# Fitting a nanobody to a mixed surface on a DNA ligase

A surface that mixes exposed leucines with acidic side chains poses a chemical dilemma. Covering hydrocarbon is generally favorable, but covering a carboxylate strips away water that the binder may have to replace with polar partners. The target here, an ATP-dependent DNA ligase from Bradyrhizobium, presented such a surface along a helix and its neighboring strands and loops.

Target sequence: MAKLAPVGPDWVYEIKHDGYRLMVRKHDDRVRVFTRRGADWTARFPRIIQAARKIKATSFLLDGEGIVYDGKGMPNFALLHSREYDNEVSLCAFDLLELAGTEVRKQPLDERKSLLADLLMKVKDGVEFNEHIEGAGPMIFEHACKLGHEGIVAKRKDLPYESGRSRRWLKIKNPHSPAAKRVEDGSF

Starting nanobody: QVQLVESGGGMVQPGGSLRLSCAASGFIFKLYSMSWVRRAPGKGPEWVSYINGIDGSTDYADSVKGRFTISRDNAKNTLYLQMNSLKPEDTALYYCARAMHYGGGLIYDIWGQGTQVTVSS

Predicted structure:
């Protein structure tokens, strides 16, 4: 966990959402949902499945955060963990690993996020794009903390996708976040 | 190494037609959305047309709707602009550009050198 957001033109920043890390795979009209450790949770999140089926590509692999929103529009892990709201869980996608039969993990992050934005542009429900932010990382972090978010993730925009934990993907945690400890962090 | 190279410009009379081509190399062309942008003498850049990389959907500036057609051949890594019923107002340097989503909007991160279209009597 990094204590300070890195600065420089090669860094981009994302709001850290409080949920479960999920991989969503579509092949033709078949959609599956997996955890980072490979557990098949497809049956658990029908809203994600229905949304992914409507996405106009025949195949893809998304990386994202499964979340549920509270009445104030904020991600709420306690609601998610309770399992009482599984039908309402949506995916906040932040990366794209495969598209239309083509492996894209080796492409720079900014290119992968652009392709992801295109892919999700017409999606109205169930899967959304976790937009990245350029600028001064410390200012972005301060803003996220004021809004009550768990923190931010700083990523190198020019690097390929890495599985597991990576020094190139830094999490900067809001010390005043209502979110408790995370069992799985956003390391990729 | 990433390149876009336009061709097919020239001089035509009003009412004439031209087909522009844009050869792409150094990236996975079929996945990316692309645009044509033009710059008339003494004016800033004007967006002309867009084609989505994923679903092939298209969009056009009002000034060219019904006269211009954007298309692509992913097997040849080539973007096209068919321009019919050309008017003197269409005189410009025409660029192809790779569209990327960035910061909540579209940006064009890779441009060609442009090809000149001149419509005059």
């Amino acid at each position: 966990m990094a204590k300070l957001a890195p600065v420089g033109p090669d860094w981009v920043y994302e709001i850290k959402h409080d949920g479960y890390r999920l991989m969503v795979r579509k092949h033709d009209d078949r959609v599956r949902v997996f955890t980072r450790r490979g557990a098949d949770w497809t049956a658990r999140f029908p809203r994600i499945i229905q949304a992914a089926r409507k996405i106009k590509a025949t195949s893809f692999l998304l990386d994202g955060e499964g979340i549920v929103y509270d009445g104030k529009g904020m991600p709420n892990f306690a609601l998610l963990h309770s399992r009482e709201y599984d039908n309402e869980v949506s995916l906040c996608a932040f990366d794209l690993l495969e598209l239309a039969g083509t492996e894209v993990r080796k492409q720079p992050l900014d290119e992968r996020k652009s392709l992801l934005a295109d892919l999700l542009m017409k999606v109205k429900d169930g899967v959304e794009f976790n937009e990245h932010i350029e600028g001064a990382g410390p200012m972005i972090f301060e803003h996220a903390c004021k809004l009550g978010h768990e923190g931010i993730v700083a990523k190198r925009k020019d690097l390929p996708y890495e599985s597991g934990r990576s020094r190139r993907w830094l999490k900067i945690k809001n010390p005043h976040s209502p979110a408790a400890k995370r069992v799985e962090d956003g390391s990729f | 190494q990433v390149q876009l190279v336009e061709s097919g410009g020239g001089m035509v009379q009003p009412g004439g037609s031209l087909r522009l081509s844009c050869a792409a190399s150094g990236f996975i062309f079929k996945l990316y959305s692309m645009s044509w942008v033009r710059r008339a003498p003494g004016k800033g850049p004007e967006w002309v047309s867009y084609i989505n990389g994923i679903d092939g959907s298209t969009d056009y500036a009002d000034s060219v709707k019904g006269r211009f057609t954007i298309s692509r051949d992913n097997a040849k890594n080539t973007l096209y602009l068919q321009m019919n019923s050309l008017k003197p107002e269409d005189t410009a340097l025409y660029y192809c550009a790779r569209a990327m989503h960035y910061g909540g909007g579209l940006i064009y991160d890779i441009w060609g050198q442009g090809t000149q279209v001149t419509v005059s009597s």

Every structure and binding outcome described here was computed, not measured. Residues are numbered sequentially along each chain, without an antibody numbering scheme. Each trial made one swap in the template, meaning the best design so far, within the binder's loops CDR1, CDR2 or CDR3.

## 1. Ile28Thr

The binder's Ile28, in CDR1, only grazed the target's Thr102 and Gln107. The Ile28Thr variant was predicted to lose affinity. It could not be placed reliably on the target, and such light contacts did little to explain the loss.

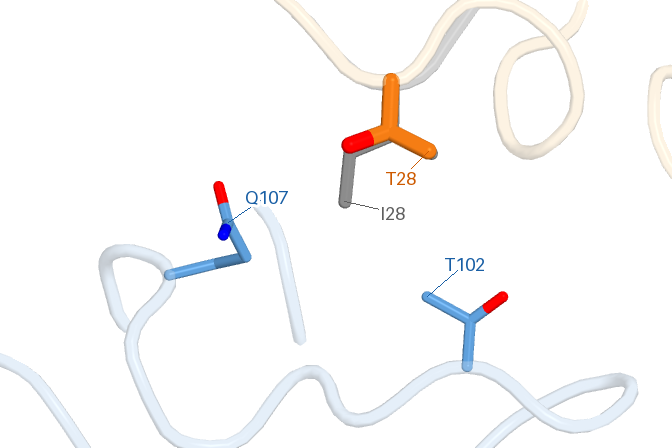
Ile28Thr laid onto the template's pose, with the old side chain gray, the new one orange and target residues Thr102 and Gln107 blue. Throughout, dashed lines are the polar contacts of just the one model drawn; the text goes by what most predictions agree on, which may be fewer bonds.

## 2. Ser33His

Ser33 of CDR1 hydrogen-bonded to Asp118 on the target helix. By the model's reckoning, Ser33His was a weaker binder than the template. Its position on the target was uncertain, but an imidazole ring may have been too bulky for the space a hydroxyl had occupied.

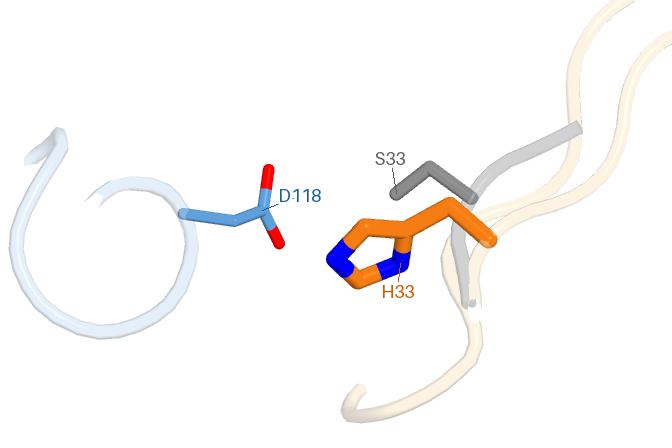
Ser33His beside the target's Asp118.

## 3. Leu31Arg

Leu31 of CDR1 rested on a patch formed by the target's Leu99, Thr102 and Leu115. For this binder, Leu31Arg was predicted to hinder binding. No dependable complex emerged, plausibly because a largely nonpolar patch offers a charged group little in exchange for its water.

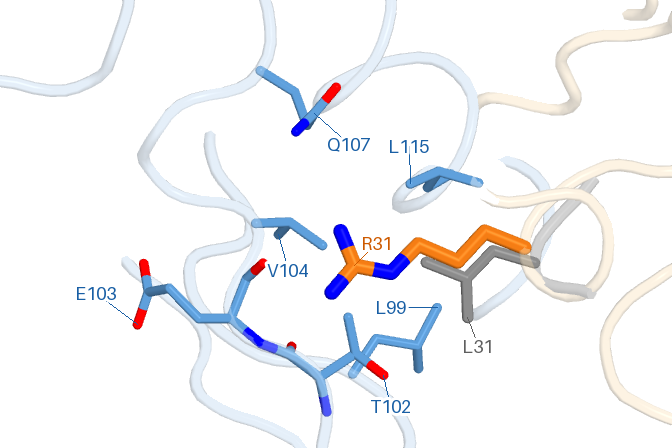
Leu31Arg laid onto the template's pose, near the target's Leu99, Thr102 and Leu115.

## 4. Tyr102Asn

In CDR3, Tyr102 lay against the target's Asp110 and Glu134 and hydrogen-bonded to Glu134 and Lys157. The Tyr102Asn variant was predicted to gain affinity, and it became the template.

Asn102 merely brushed the target's His132, so the new contacts did not explain the gain. Perhaps holding a large ring among charged groups had cost more than its hydrogen bonds repaid.

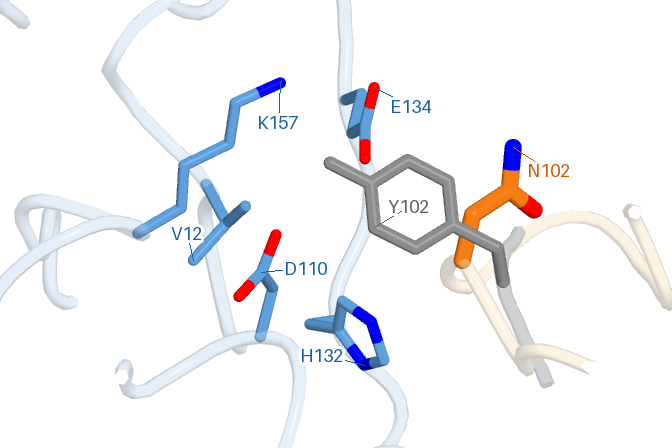
Tyr102Asn with the target's Asp110, His132, Glu134 and Lys157.

## 5. Leu31Phe

In the new template, the binder's Leu31 still covered the target's Leu99, Thr102 and Leu115. The model judged Leu31Phe a weaker binder. The ring kept those partners and reached the target's Val104, but the binder's Ile28 lost its packing against target Thr102. Accommodating the larger side chain probably disturbed its neighbor in the loop.

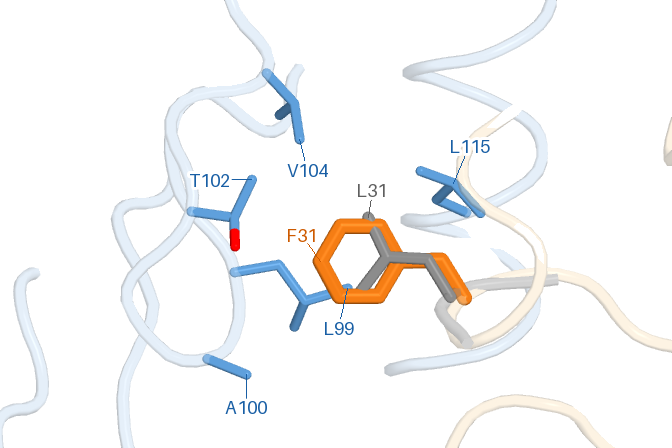
Leu31Phe against the target's Leu99, Thr102, Val104 and Leu115.

## 6. Arg98Tyr

Arg98 of CDR3 formed a salt bridge with Glu111 on the target helix. Arg98Tyr hindered binding in the prediction and left no trustworthy arrangement to inspect. A neutral phenol cannot balance a carboxylate's charge, so losing the ion pair was the likely cause.

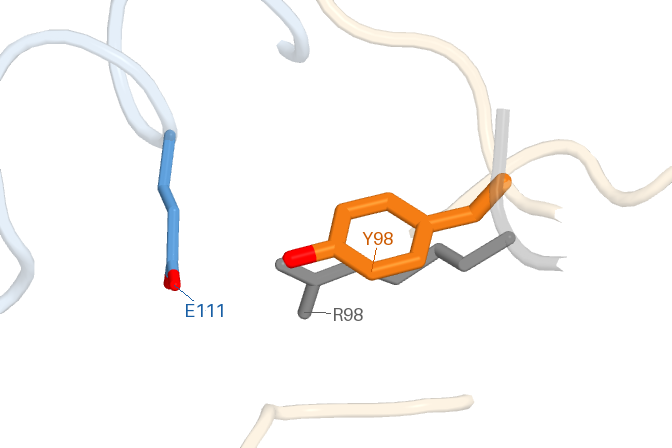
Arg98Tyr beside the target's Glu111.

## 7. Met100Arg

Met100 of CDR3 lay across the target's Asp110, Glu111 and Ser114. The Met100Arg variant was computed to lose affinity.

Arginine hydrogen-bonded to Ser114 and the backbone of Asp110, while the binder's Asp55 gained contact with target Lys56. Despite the acids nearby, the arginine formed no salt bridge. It apparently traded useful packing for polar bonds that did not repay the desolvation of its charge.

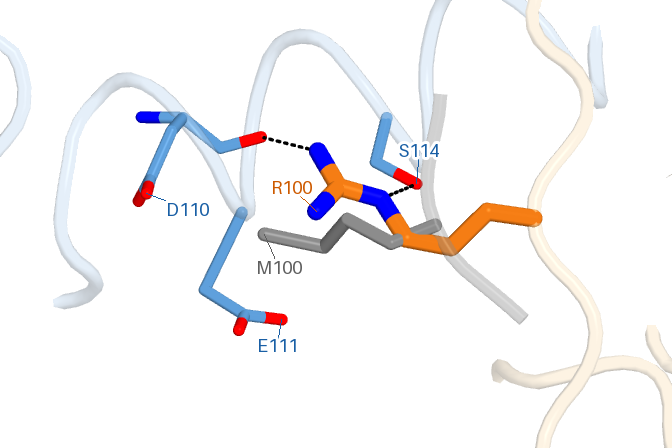
Met100Arg with the target's Asp110, Glu111 and Ser114.

## 8. Leu31Arg

Arginine again replaced the binder's Leu31 over target Leu99, Thr102 and Leu115, this time in the template carrying Asn102. By the model's reckoning, the variant was a far weaker binder, with no well-defined placement. The same mismatch between charge and nonpolar surface probably operated in both backgrounds.

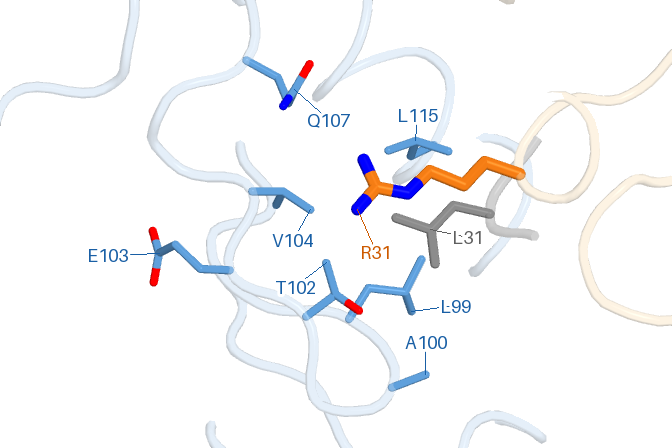
Leu31Arg among the target's Leu99, Thr102, Glu103 and Leu115.

## 9. Leu31Trp

This swap put tryptophan where the binder's Leu31 met target Leu99, Thr102 and Leu115. Leu31Trp was predicted to hinder binding severely, and the bound geometry was unresolved. Indole is largely nonpolar, so the result suggested that size and shape mattered as well as hydrophobicity.

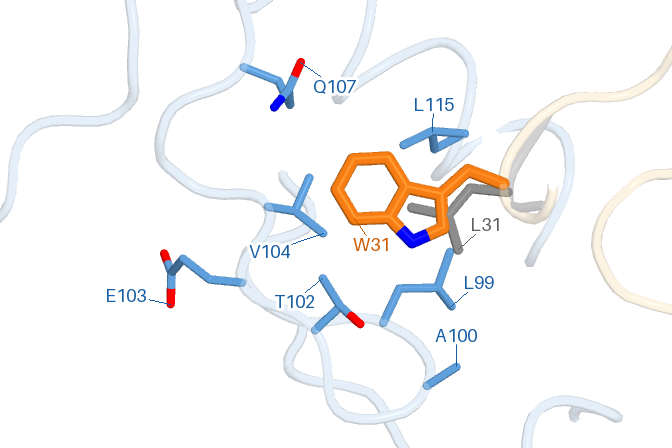
Leu31Trp near the target's Leu99, Thr102, Val104 and Leu115.

## 10. Ile54Val

Ile54 of CDR2 nestled against the target's Leu99, Asp118 and Leu119. The Ile54Val variant was predicted to keep roughly the template's affinity and was not carried forward. Valine retained Leu119 and touched target Ala57 in place of the other partners, an exchange that may have offset the loss of a carbon.

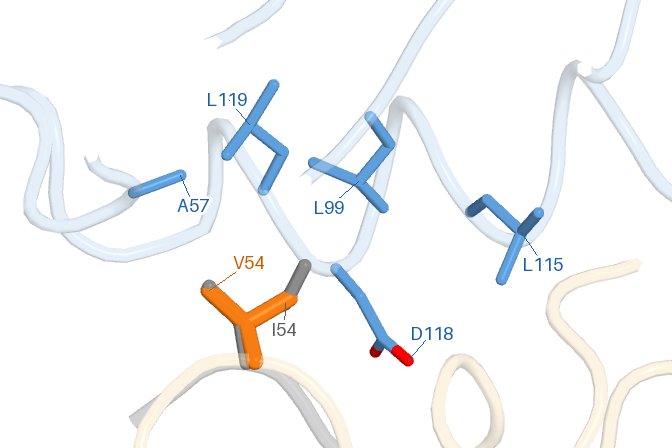
Ile54Val with the target's Ala57, Leu99, Asp118 and Leu119.

## 11. Leu31Asp

Aspartate took the place of the binder's Leu31 on the target's Leu99, Thr102 and Leu115. The model rated Leu31Asp a much weaker binder and could not settle where it sat. Aspartate branches much as leucine does, which pointed to the burial of charge as the likely problem.

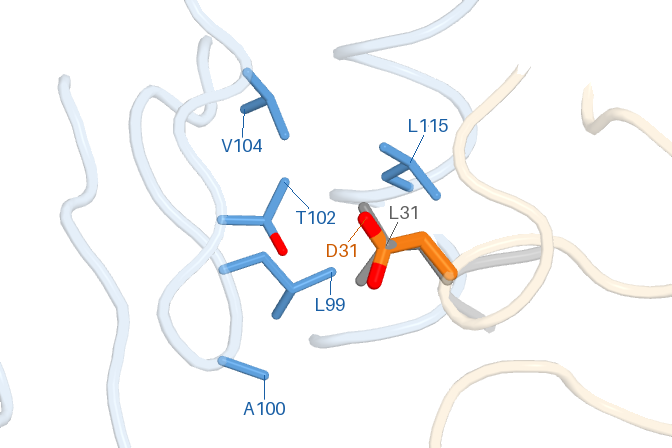
Leu31Asp facing the target's Leu99, Thr102 and Leu115.

## 12. Asn52Gly

Asn52 of CDR2 made only glancing contact with the target's Asp118 and Met121. Asn52Gly was about binding-neutral in the prediction, and the template kept asparagine. Glycine had no consistent partner, and the binder's Ile54 lost contact with target Asp118 and Leu119. The contacts did not explain why these losses were tolerated.

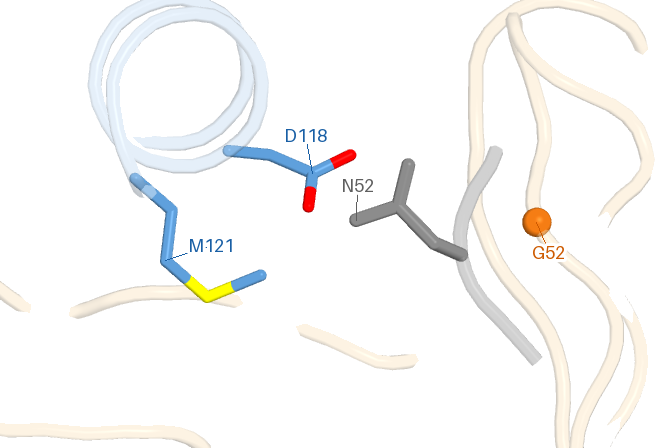
Asn52Gly near the target's Asp118 and Met121.

## 13. Gly103Ala

Gly103 of CDR3 skimmed the target's Glu131 and His132. The Gly103Ala variant was expected to retain about the same affinity, so glycine stayed. Alanine settled against target His132, Ile133 and Glu134, but covering this partly polar surface seemingly added little.

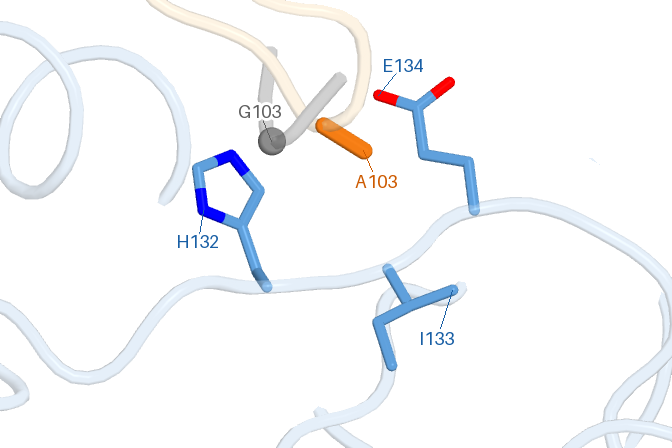
Gly103Ala against the target's His132, Ile133 and Glu134.

## 14. Tyr32Lys

Tyr32 of CDR1 hydrogen-bonded to the target's Glu111 and leaned on Leu115. As modelled, Tyr32Lys was a far weaker binder than the template, with no reliable docking geometry. Although lysine could in principle pair with the glutamate, it was probably a poor substitute for a ring over the leucine.

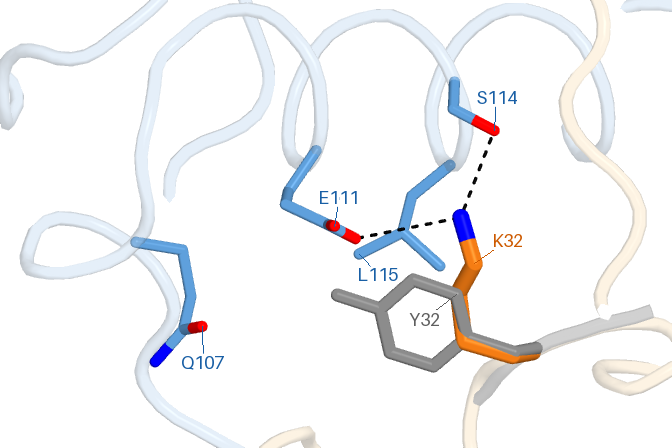
Tyr32Lys with the target's Glu111 and Leu115.

## 15. Asp55Tyr

Asp55 of CDR2 made a salt bridge with the target's Lys122. For this binder, Asp55Tyr was predicted to hinder binding greatly. The complex was too uncertain to interpret, so the lost charge pair, the added bulk or both could have been responsible.

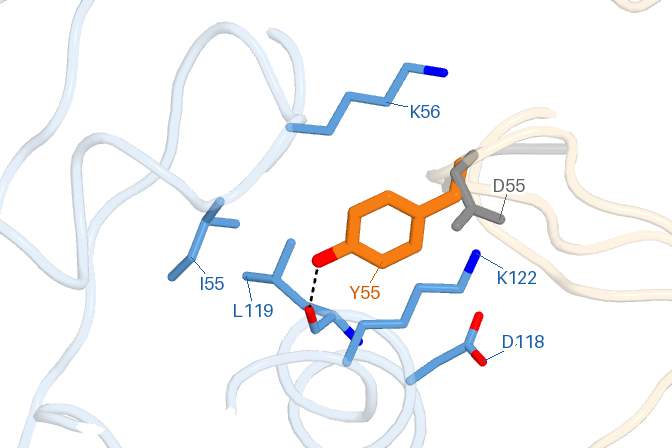
Asp55Tyr near the target's Lys56, Asp118 and Lys122.

## 16. Tyr32Phe

This swap removed the hydroxyl from the binder's Tyr32, which hydrogen-bonded to target Glu111 and touched Leu115. The Tyr32Phe variant was predicted to gain affinity and became the template, with Asn102 retained.

Phenylalanine lay against both Glu111 and Leu115. The tyrosine's hydrogen bond disappeared, as did one between the binder's His101 and target Asp118. The ring therefore seemed to be the valuable part, while the hydroxyl may have cost more to desolvate than it returned.

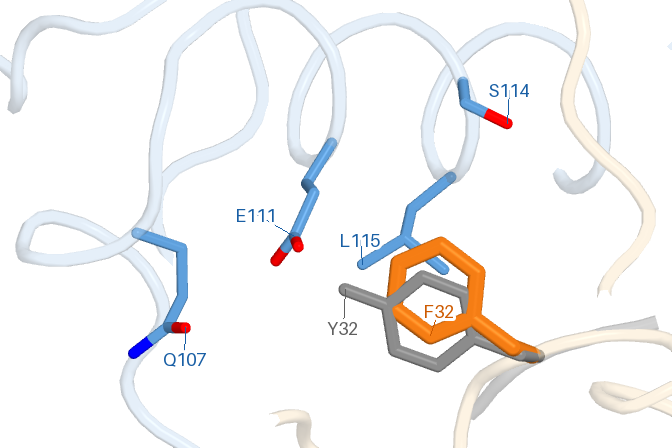
Tyr32Phe beside the target's Glu111 and Leu115.

## 17. Ile54Leu

In this template, the binder's Ile54 touched the target's Asp118 and Leu119. By the model's reckoning, Ile54Leu was a stronger binder, and it was carried forward.

Leucine kept those partners and also reached target Leu99. Moving the branch one carbon farther from the backbone probably improved the fit. Elsewhere, the binder's Ser33 lost its hydrogen bond to target Asp118, and the binder's Asp109 came near the like-charged target Asp110, costs that were apparently outweighed.

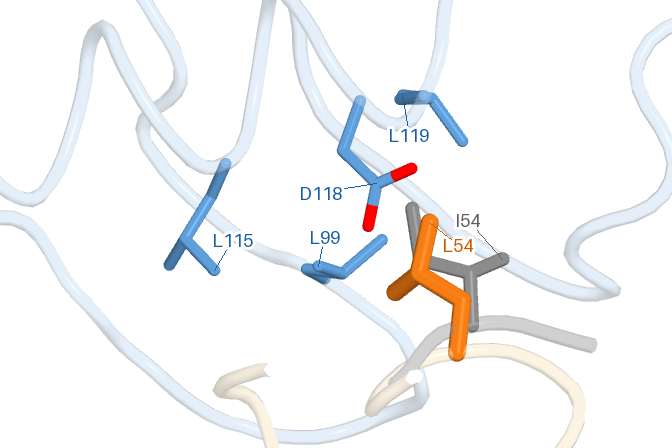
Ile54Leu against the target's Leu99, Asp118 and Leu119.

## 18. Leu54Arg

The binder's Leu54 now sat on target Leu99, Asp118 and Leu119. Leu54Arg was computed to hinder binding sharply, and leucine stayed.

The nanobody shifted on the target. Arginine formed a salt bridge with Asp118, hydrogen-bonded to the target backbone at Lys56 and Asp118, and touched Leu119. These bonds probably could not compensate for desolvating a charge and giving up the fit against Leu99.

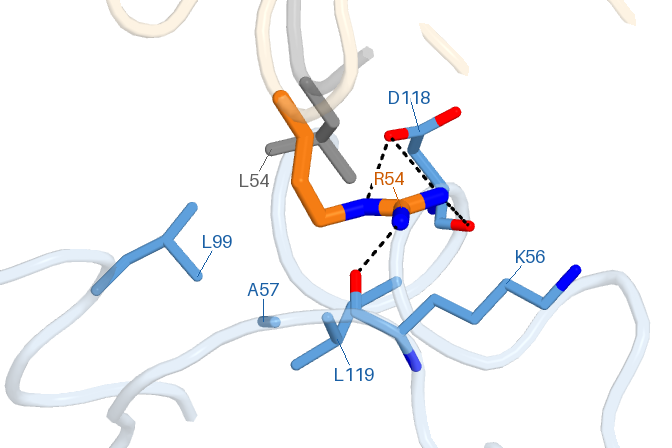
Leu54Arg with the target's Lys56, Leu99, Asp118 and Leu119.

## The resulting design

The best design was Tyr32Phe + Ile54Leu + Tyr102Asn. It was predicted to bind far better than the starting nanobody, although confidence in its modelled interface was only moderate.

Final sequence: QVQLVESGGGMVQPGGSLRLSCAASGFIFKLFSMSWVRRAPGKGPEWVSYINGLDGSTDYADSVKGRFTISRDNAKNTLYLQMNSLKPEDTALYYCARAMHNGGGLIYDIWGQGTQVTVSS

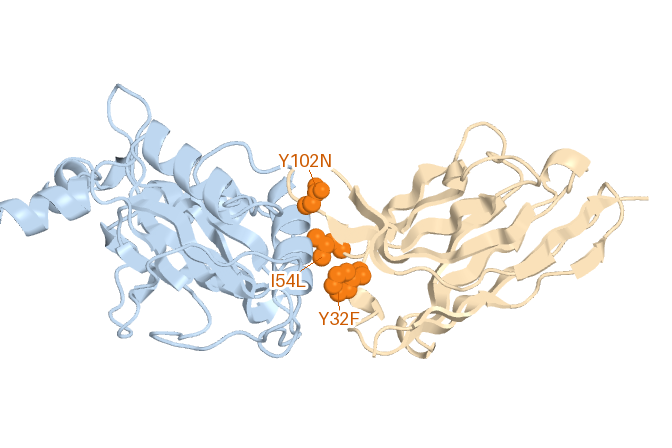
The final complex, with the target pale blue, the binder pale orange and the side chains that differ from the start as orange spheres.

## What this target wanted from a binder

The predictions favored well-fitted nonpolar side chains over the target's Leu99, Leu115 and Leu119. Binder position 31 did best with leucine, ahead of both larger rings and either charge. Position 32 favored phenylalanine over tyrosine, with lysine far behind. Position 54 favored an aliphatic residue, with leucine ahead of isoleucine and valine about level with isoleucine.

Around that core, the predictions favored complementary charges, pairing binder Arg98 with target Glu111 and binder Asp55 with target Lys122, although the latter pair was not among the final model's contacts. They also favored keeping the binder's Met100 along the helix, Ile28 beside the target loop and the small Ser33, with asparagine in place of tyrosine at 102. In the final model, binder Asn52 hydrogen-bonded to target Asp118, though glycine had earlier been tolerated there. Binder His101 lay along the helix and made a backbone hydrogen bond to target Ser114, but it was never varied.

The changes to avoid, according to these predictions, were charges at binder positions 31, 32 and 54, extra bulk at 31, arginine at 100, and tyrosine in place of either salt-bridging residue. Even on this acid-rich surface, they favored close nonpolar packing over added positive charge.